# A nanobody against an Mth938-like domain from Marinicauda

A glutamate stands out on this Mth938-like domain-containing protein from Marinicauda. It ends a helical stretch of leucines and isoleucine that has an arginine near its other end, so a binder meets a greasy surface bordered by opposite charges.

Target sequence: MARRERAPDAPLPIDAFGDGGFRIAGRRHEGSILLFAGEVHPWPRGDAAGPKDVAAADLSLFLDAADRPDVLVLGVGPAMRHPATELRKALREAGIGLEVADTPAACRLYNLIAGESRRVGAALMAV

Starting nanobody: DVQLQASGGGSVQAGGSLRLSCVASQNISDEVIMGWYRQVPGSQRERVALILKDVLMYAGSVEGRFTISRDNAKNSIYLQMNNLKPEDSAVYYCRADDGRDYWGQGTQVTVSS

Predicted complex (target, then binder):
């Protein structure tokens, strides 16, 4: 069955994760990434930040967007760790619902939500 | 191969409470995403709540009023719905996602003003 053409900004599902990167739409991406509006972006500061070090500036792709996502899924590495309270406040003030999980869980939650809505983004630390 | 049975719908006055149950036909691991969706006629289904391991997600319109929970011993998830409003009236569906989608039959919730 031929695949229907997808809108250019449709969310891209995550095919695989691990070994320090992700496979998305058949292509390998090394390191931590941001997913938004049908595009894959490298994390702005590389892999230097831990979950408590994630700042609003790291998420400017979402915060400065003209059409912000309703939901941002944050993958915080191999195990659950909580980001700073200030980050949650910044996203809430921007109208973005923040969902935090370890990266494996975040990938699965993102894929589910992306299959339902175009208004989702992800920020994923590599594992 | 997983079948889901939702129950617990009914009619209630605004401000009231209902508890929905969803029973799976076999053991559901914590690695399976489970959740509740709802649909009013003429609209698409909307996500209400999801649970994956200890991660819980809620739609903004229900946050603080609804609680999703899981009882692995009974192969069940629940949706506790408090302070119900007429706009919560819908058919509620449970969902499981282990890489494939599984949907229960809906249960009607009707909230009278």
């Amino acid at each position: 069955m031929a695949r229907r053409e997808r809108a250019p900004d449709a969310p891209l599902p995550i095919d695989a994760f691990g070994d320090g990167g992700f496979r998305i739409a058949g292509r390998r991406h090394e390191g931590s990434i941001l997913l938004f509006a049908g595009e894959v972006h490298p994390w702005p500061r590389g892999d230097a930040a831990g979950p408590k070090d994630v700042a609003a500036a790291d998420l400017s792709l979402f915060l400065d967007a003209a059409d912000r996502p309703d939901v941002l899924v944050l993958g915080v590495g191999p195990a659950m760790r909580h980001p700073a309270t200030e980050l949650r406040k910044a996203l809430r003030e921007a109208g973005i619902g923040l969902e935090v999980a370890d990266t494996p869980a975040a990938c699965r939650l993102y894929n589910l939500i992306a299959g339902e809505s175009r208004r989702v983004g992800a920020a994923l630390m590599a594992v | 191969d997983v079948q889901l049975q939702a129950s617990g719908g009914g009619s209630v006055q605004a401000g009231g409470s209902l508890r929905l149950s969803c029973v799976a036909s076999q053991n559901i691991s914590d690695e399976v995403i489970m959740g509740w969706y709802r649909q009013v006629p003429g609209s698409q289904r909307e996500r209400v709540a999801l649970i994956l391991k200890d991660v819980l997600m809620y739609a903004g319109s229900v946050e603080g009023r609804f609680t999703i929970s899981r009882d692995n011993a009974k192969n069940s998830i629940y949706l506790q719905m408090n302070n119900l409003k007429p706009e919560d009236s819908a058919v509620y569906y449970c969902r499981a996602d282990d890489g494939r989608d599984y949907w229960g039959q809906g249960t009607q919730v009707t909230v009278s003003s």

Residues are numbered sequentially along each chain, not by an antibody scheme. All structures and outcomes here come from computation and interface scoring, with no experiment behind them.

At the start, that glutamate, target E116, forms salt bridges with binder R47 and R95 and a hydrogen bond with binder Y37. The nanobody's CDR loops cover target R108, L109, L112 and I113. Each design applies its swaps to the incumbent, the best nanobody so far.

## The helix and its charged ends

The first design combines L50E and R95I. In CDR2, L50 grazes target L109 and L112, while R95 in CDR3 rests on target L112 and pairs with E116. The result is a far poorer predicted binder, with no reliable pose. A charge beside the leucines or the lost salt bridge could be responsible.

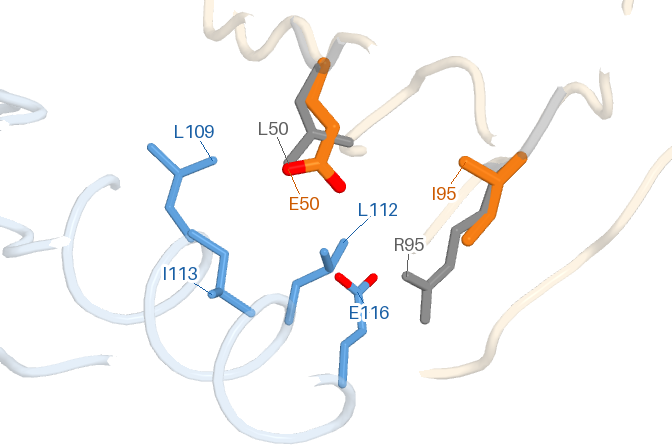
L50E and R95I overlaid on the incumbent's pose near target L109, L112, I113 and E116, with old side chains gray, new ones orange and target residues blue. These views use one predicted model apiece and draw its polar contacts as dashes; a bond that most other predictions lack is treated as absent in the text.

Next come E31D, D54E and R100G. E31 in CDR1 makes a backbone hydrogen bond to target R108, whereas D54 in CDR2 and R100 in CDR3 have no steady partner. The score is about level, and the incumbent stays. D31 keeps the bond, as suits a backbone interaction. Binder M57 gains target V71, while binder I33, L52 and V55 lose their packing on target L109.

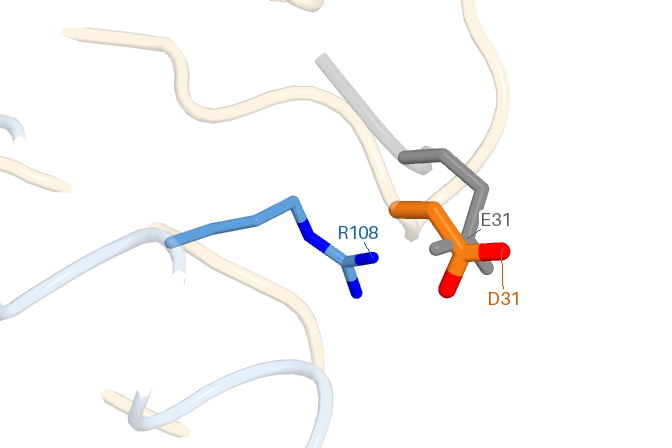
E31D beside target R108.

L52F and D97W introduce aromatic rings where L52 in CDR2 touches target A105 and L109, and D97 in CDR3 touches target L112. This design is a better predicted binder and becomes the incumbent. F52 lies against target A105 and R108, and W97 spans target N111 and L112. An indole probably suits that leucine better than a carboxylate does, though either swap could contribute.

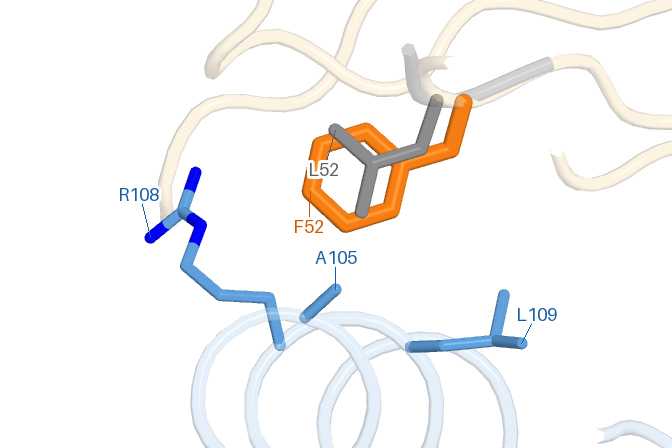
L52F among target A105, R108 and L109.

## CDR1 and CDR2 over the leucines

I33L alters the CDR1 residue that sits across target R108, L109 and L112, and V55T alters a CDR2 contact with target L109. By the score, the pair is far inferior. No dependable pose emerges, so the cause could be changed branching at 33 or a hydroxyl in a greasy spot at 55.

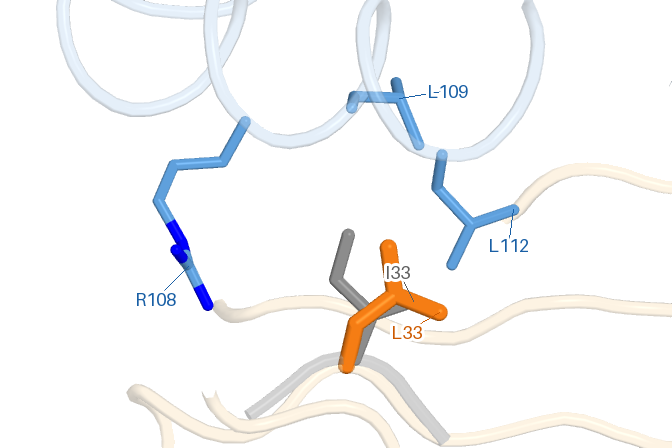
I33L overlaid on the incumbent's pose, with target R108, L109 and L112.

I33M changes the same central residue, now with F52Y over target A105 and R108 and W97I over target N111 and L112. This is a much poorer predicted binder, and its placement is uncertain. All three side chains remain largely hydrophobic, which suggests that shape matters too.

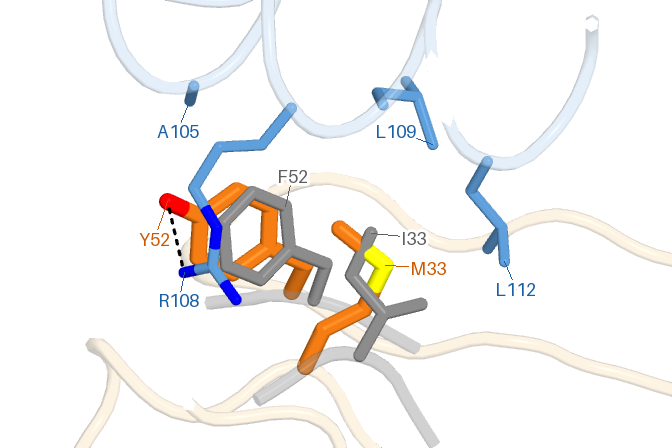
I33M and F52Y near target A105, R108, L109 and L112.

F52L removes the ring from target A105 and R108, while V55T again changes the valine on target L109. The design scores about the same and is not kept. L52 holds the ring's contacts, and T55 only brushes target A101, A105 and L109. This tolerance points to I33L as the likelier cause of the loss alongside V55T, and to W97 as the likelier source of the earlier gain.

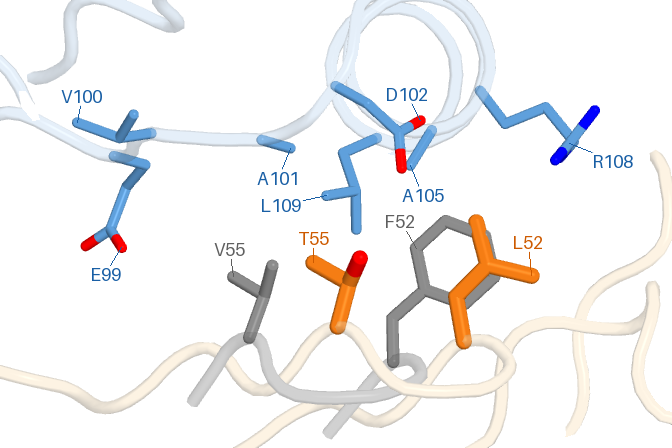
F52L and V55T with target E99 through D102, A105, R108 and L109.

I33S, F52R and V55L replace residues that together cover target A105, R108, L109 and L112. The outcome is far inferior by the score, without a trustworthy pose. Serine probably leaves the leucines poorly covered, and the new arginine may repel target R108.

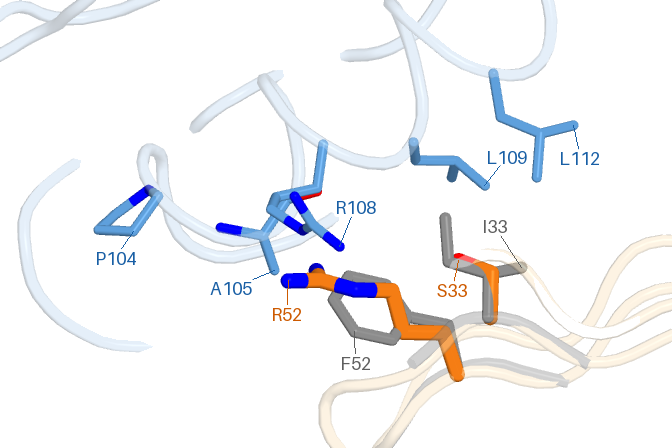
F52R and I33S overlaid on the incumbent's pose, with target A105, R108, L109 and L112.

E31D, F52D and W97D put aspartate at the backbone contact with target R108 and in place of the rings on target A105, R108, N111 and L112. A far poorer predicted binder results, with no settled pose. Each ring's position lies over nonpolar surface, but D31 and D97 have both been accommodated before, so suspicion falls on D52 or the combined charge.

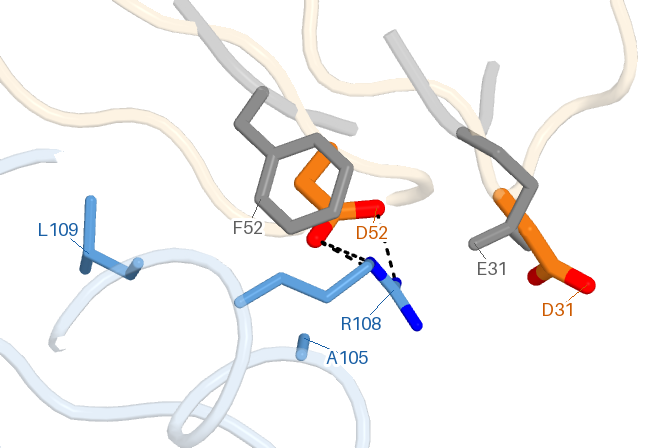
F52D and E31D near target A105, R108 and L109.

## CDR2 and CDR3 along the helix

The next design carries F52L, D54E and R95L. F52 contacts target A105 and R108, binder D54 has no steady contact, and R95 touches target L112 while bridging to E116. Superior by the score, this design becomes the incumbent, with W97 retained.

L52 now rests on target A105 and L109, E54 stays free, and L95 only skims target L112. Binder V55 gains target A101, and binder K53 comes near the like charge of target R108. The salt bridge from position 95 appears dispensable, but these contacts do not clearly explain the gain.

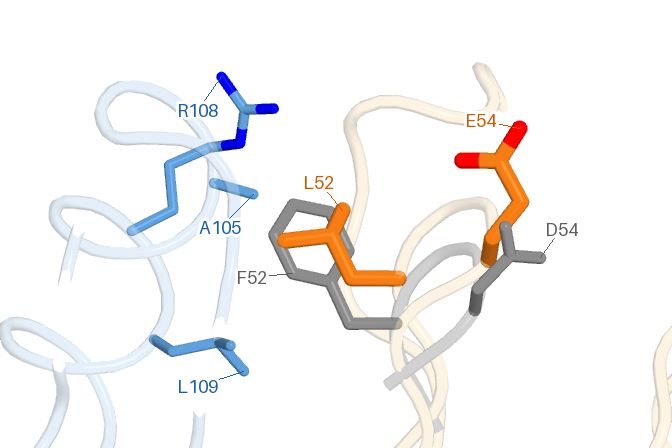
F52L and D54E with target A105, R108 and L109.

I33F enlarges the residue on target R108, L109 and L112, and L52D puts a charge at the contact with target A105 and L109. With them comes Y58F, at a CDR2 tyrosine that grazes target E99. The design is a much poorer predicted binder. Yet F33 keeps the same partners, D52 forms a salt bridge with target R108, and F58 gives up only a faint contact. The contacts explain little, though ring bulk or the cost of stripping water from aspartate may matter.

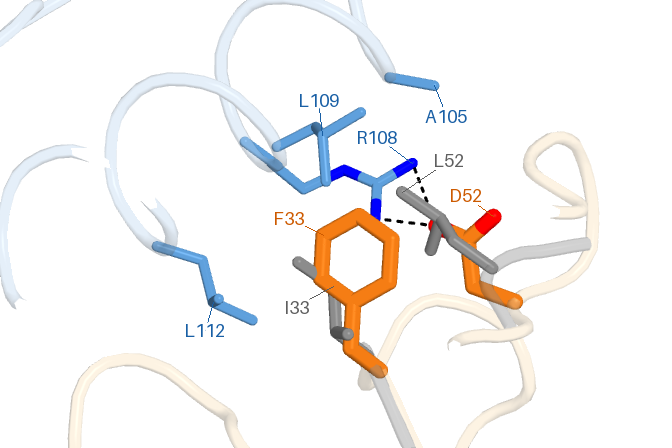
I33F and L52D facing target A105, R108, L109 and L112.

I28L changes a CDR1 residue with no steady contact, and L52V shortens the side chain on target A105 and L109. Predicted binding is essentially unchanged, so the incumbent remains. V52 touches only target L109, while binder L95 settles onto target L112. A smaller hydrophobic residue seems sufficient at 52.

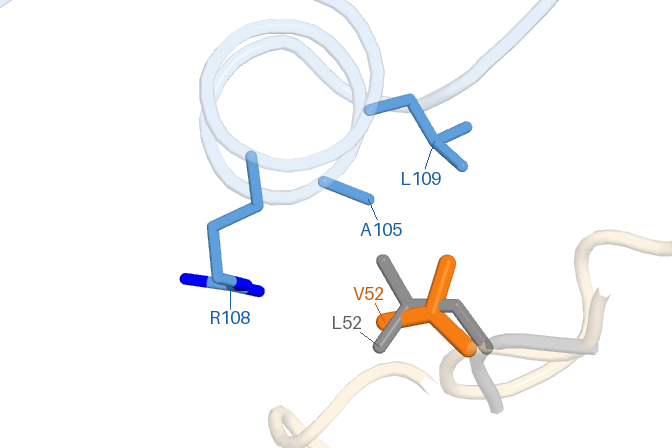
L52V beside target A105, R108 and L109.

Y58N and L95Y replace light contacts with target E99 and L112, respectively. This design is inferior by the score. N58 has no steady partner, Y95 presses on target L112, and binder K53 pairs with target D102. Binder R47, however, loses its packing on target I113, so the larger ring may disturb the neighboring framework.

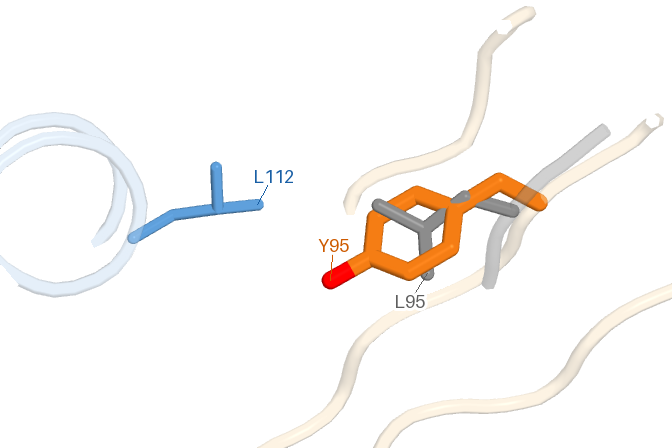
L95Y next to target L112.

L52E, Y58S and L95R change the leucine on target A105 and L109 together with those same light contacts. The score hardly moves, and the swaps are not kept. E52 lies along target R108 and forms a salt bridge with it, R95 regains target E116, and S58 is free. Lost packing, of binder I33 on target L109 and binder V55 on target A101, may offset the new ion pairs. Position 52 can evidently accept an acid in some settings.

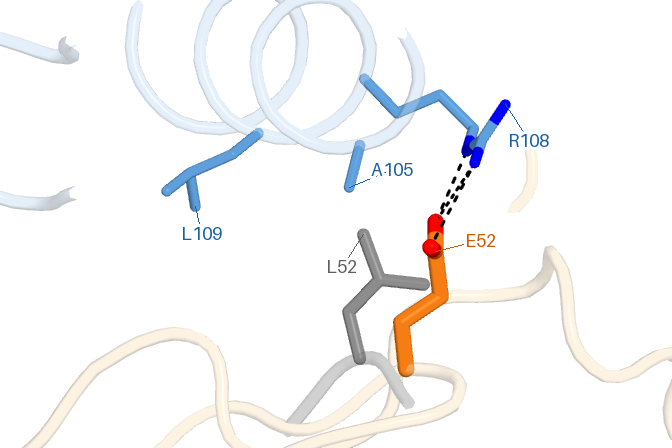
L52E with target A105, R108 and L109.

L52H and W97Y alter the contacts with target A105 and L109 and with target N111 and L112. Together they give a poorer predicted binder. H52 touches target A105 and R108, while Y97 keeps target L112 but no longer reaches N111. The smaller ring at 97 plausibly covers too little helix, although histidine may share the blame.

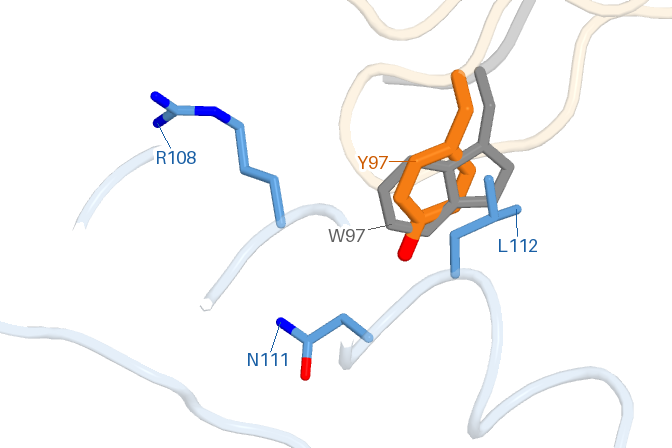
W97Y near target R108, N111 and L112.

L52A and W97L shrink those same two side chains, and E31P replaces a residue now only just in reach of target R108. The design is far inferior by the score, and the nanobody docks differently. P31 has no steady partner, A52 grazes target E99, and L97 lands on target R108. Losing so much side-chain surface may leave too little to hold the original orientation.

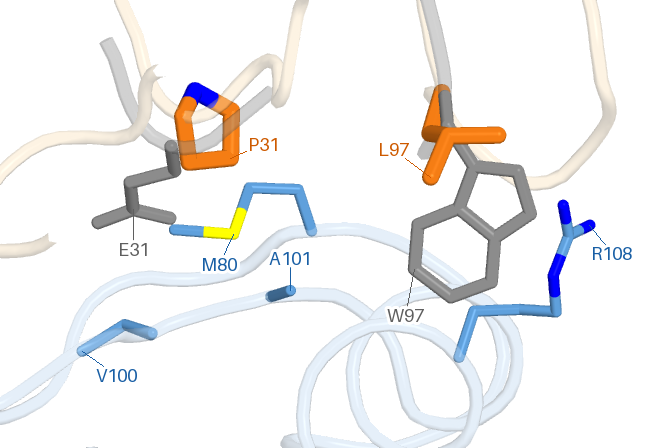
W97L and E31P, with the old binder overlaid on the new pose, near target M80, V100, A101 and R108.

## The strands and the rim by target R108

E31D revisits the light contact with target R108, while M57H changes the CDR2 residue lying on target I113 and the strand residues V71 and E99. The design is about level by the score and is set aside. D31 forms a salt bridge with target R108, and H57 keeps methionine's partners while adding a hydrogen bond to target E99. These polar bonds may only repay the cost of displacing water.

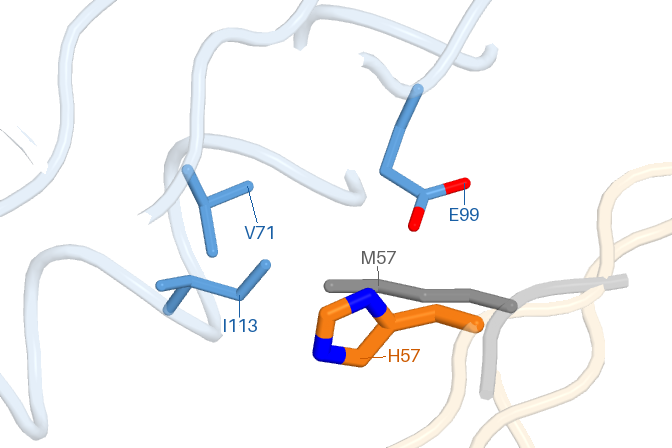
M57H among target V71, E99 and I113.

S29P, L52V and K53G change a CDR1 serine with no steady contact, the leucine on target A105 and L109, and the CDR2 lysine near target R108. This is a better predicted binder and takes over as incumbent. V52 and binder L50 both rest on target L109, while P29 and G53 make no steady contact.

Removing the lysine may relieve repulsion, but other designs lose that close approach without improving. Proline and glycine may also favor useful loop shapes. Since L52V earlier appears in a level design, the other two swaps are likelier contributors, though neither is isolated.

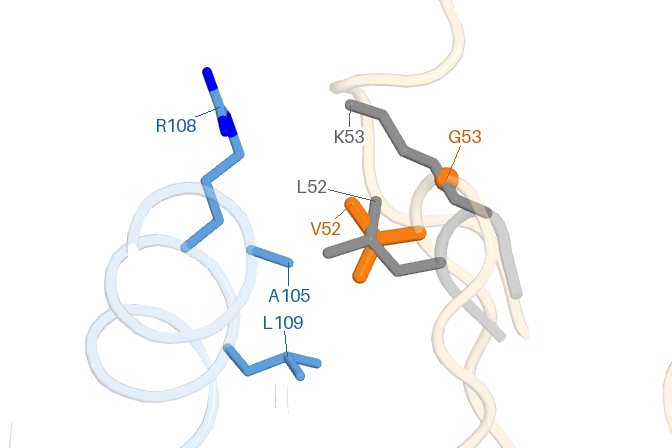
L52V and K53G beside target A105, R108 and L109.

## The whole interface

This incumbent is the best design overall and a far better predicted binder than the start, with a confidently modelled interface. It carries S29P, L52V, K53G, D54E, R95L and D97W.

Final nanobody: DVQLQASGGGSVQAGGSLRLSCVASQNIPDEVIMGWYRQVPGSQRERVALIVGEVLMYAGSVEGRFTISRDNAKNSIYLQMNNLKPEDSAVYYCLAWDGRDYWGQGTQVTVSS

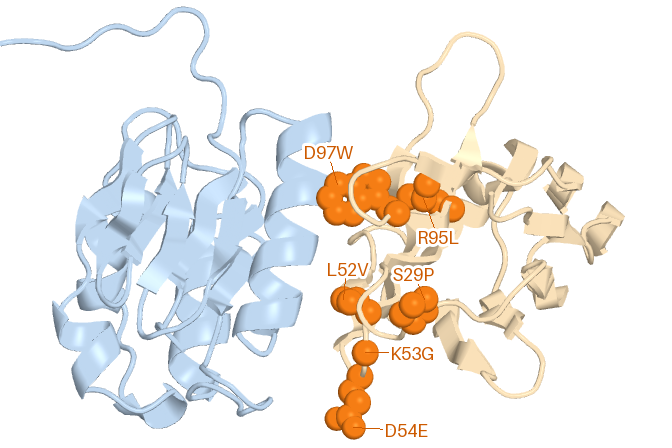
The final complex, with the target pale blue, the binder pale orange and side chains that differ from the start as orange spheres.

The predictions favor a closely fitted hydrophobic cover for the target helix. Binder I33 spans target R108, L109 and L112, and every design replacing it fares far worse, although always with other swaps present. Tryptophan is favored at binder position 97, over target N111 and L112. Binder L50 and V52 cover target L109, V55 meets target A101 and A105, and M57 reaches target E99 and I113.

At the charged ends, the framework residues Y37 and R47, never swapped, hold target E116, and the backbone of binder E31 holds target R108. Binder position 95 accepts leucine or arginine, and position 52 accepts valine, leucine or phenylalanine, and even glutamate in one setting.

The predictions argue against reshaping binder I33 or shrinking W97 and, less firmly, against glutamate at 50, aspartate at 52 or positive charge beside target R108. Added salt bridges bring no predicted gain in these designs, so the fit over the target's leucines comes first.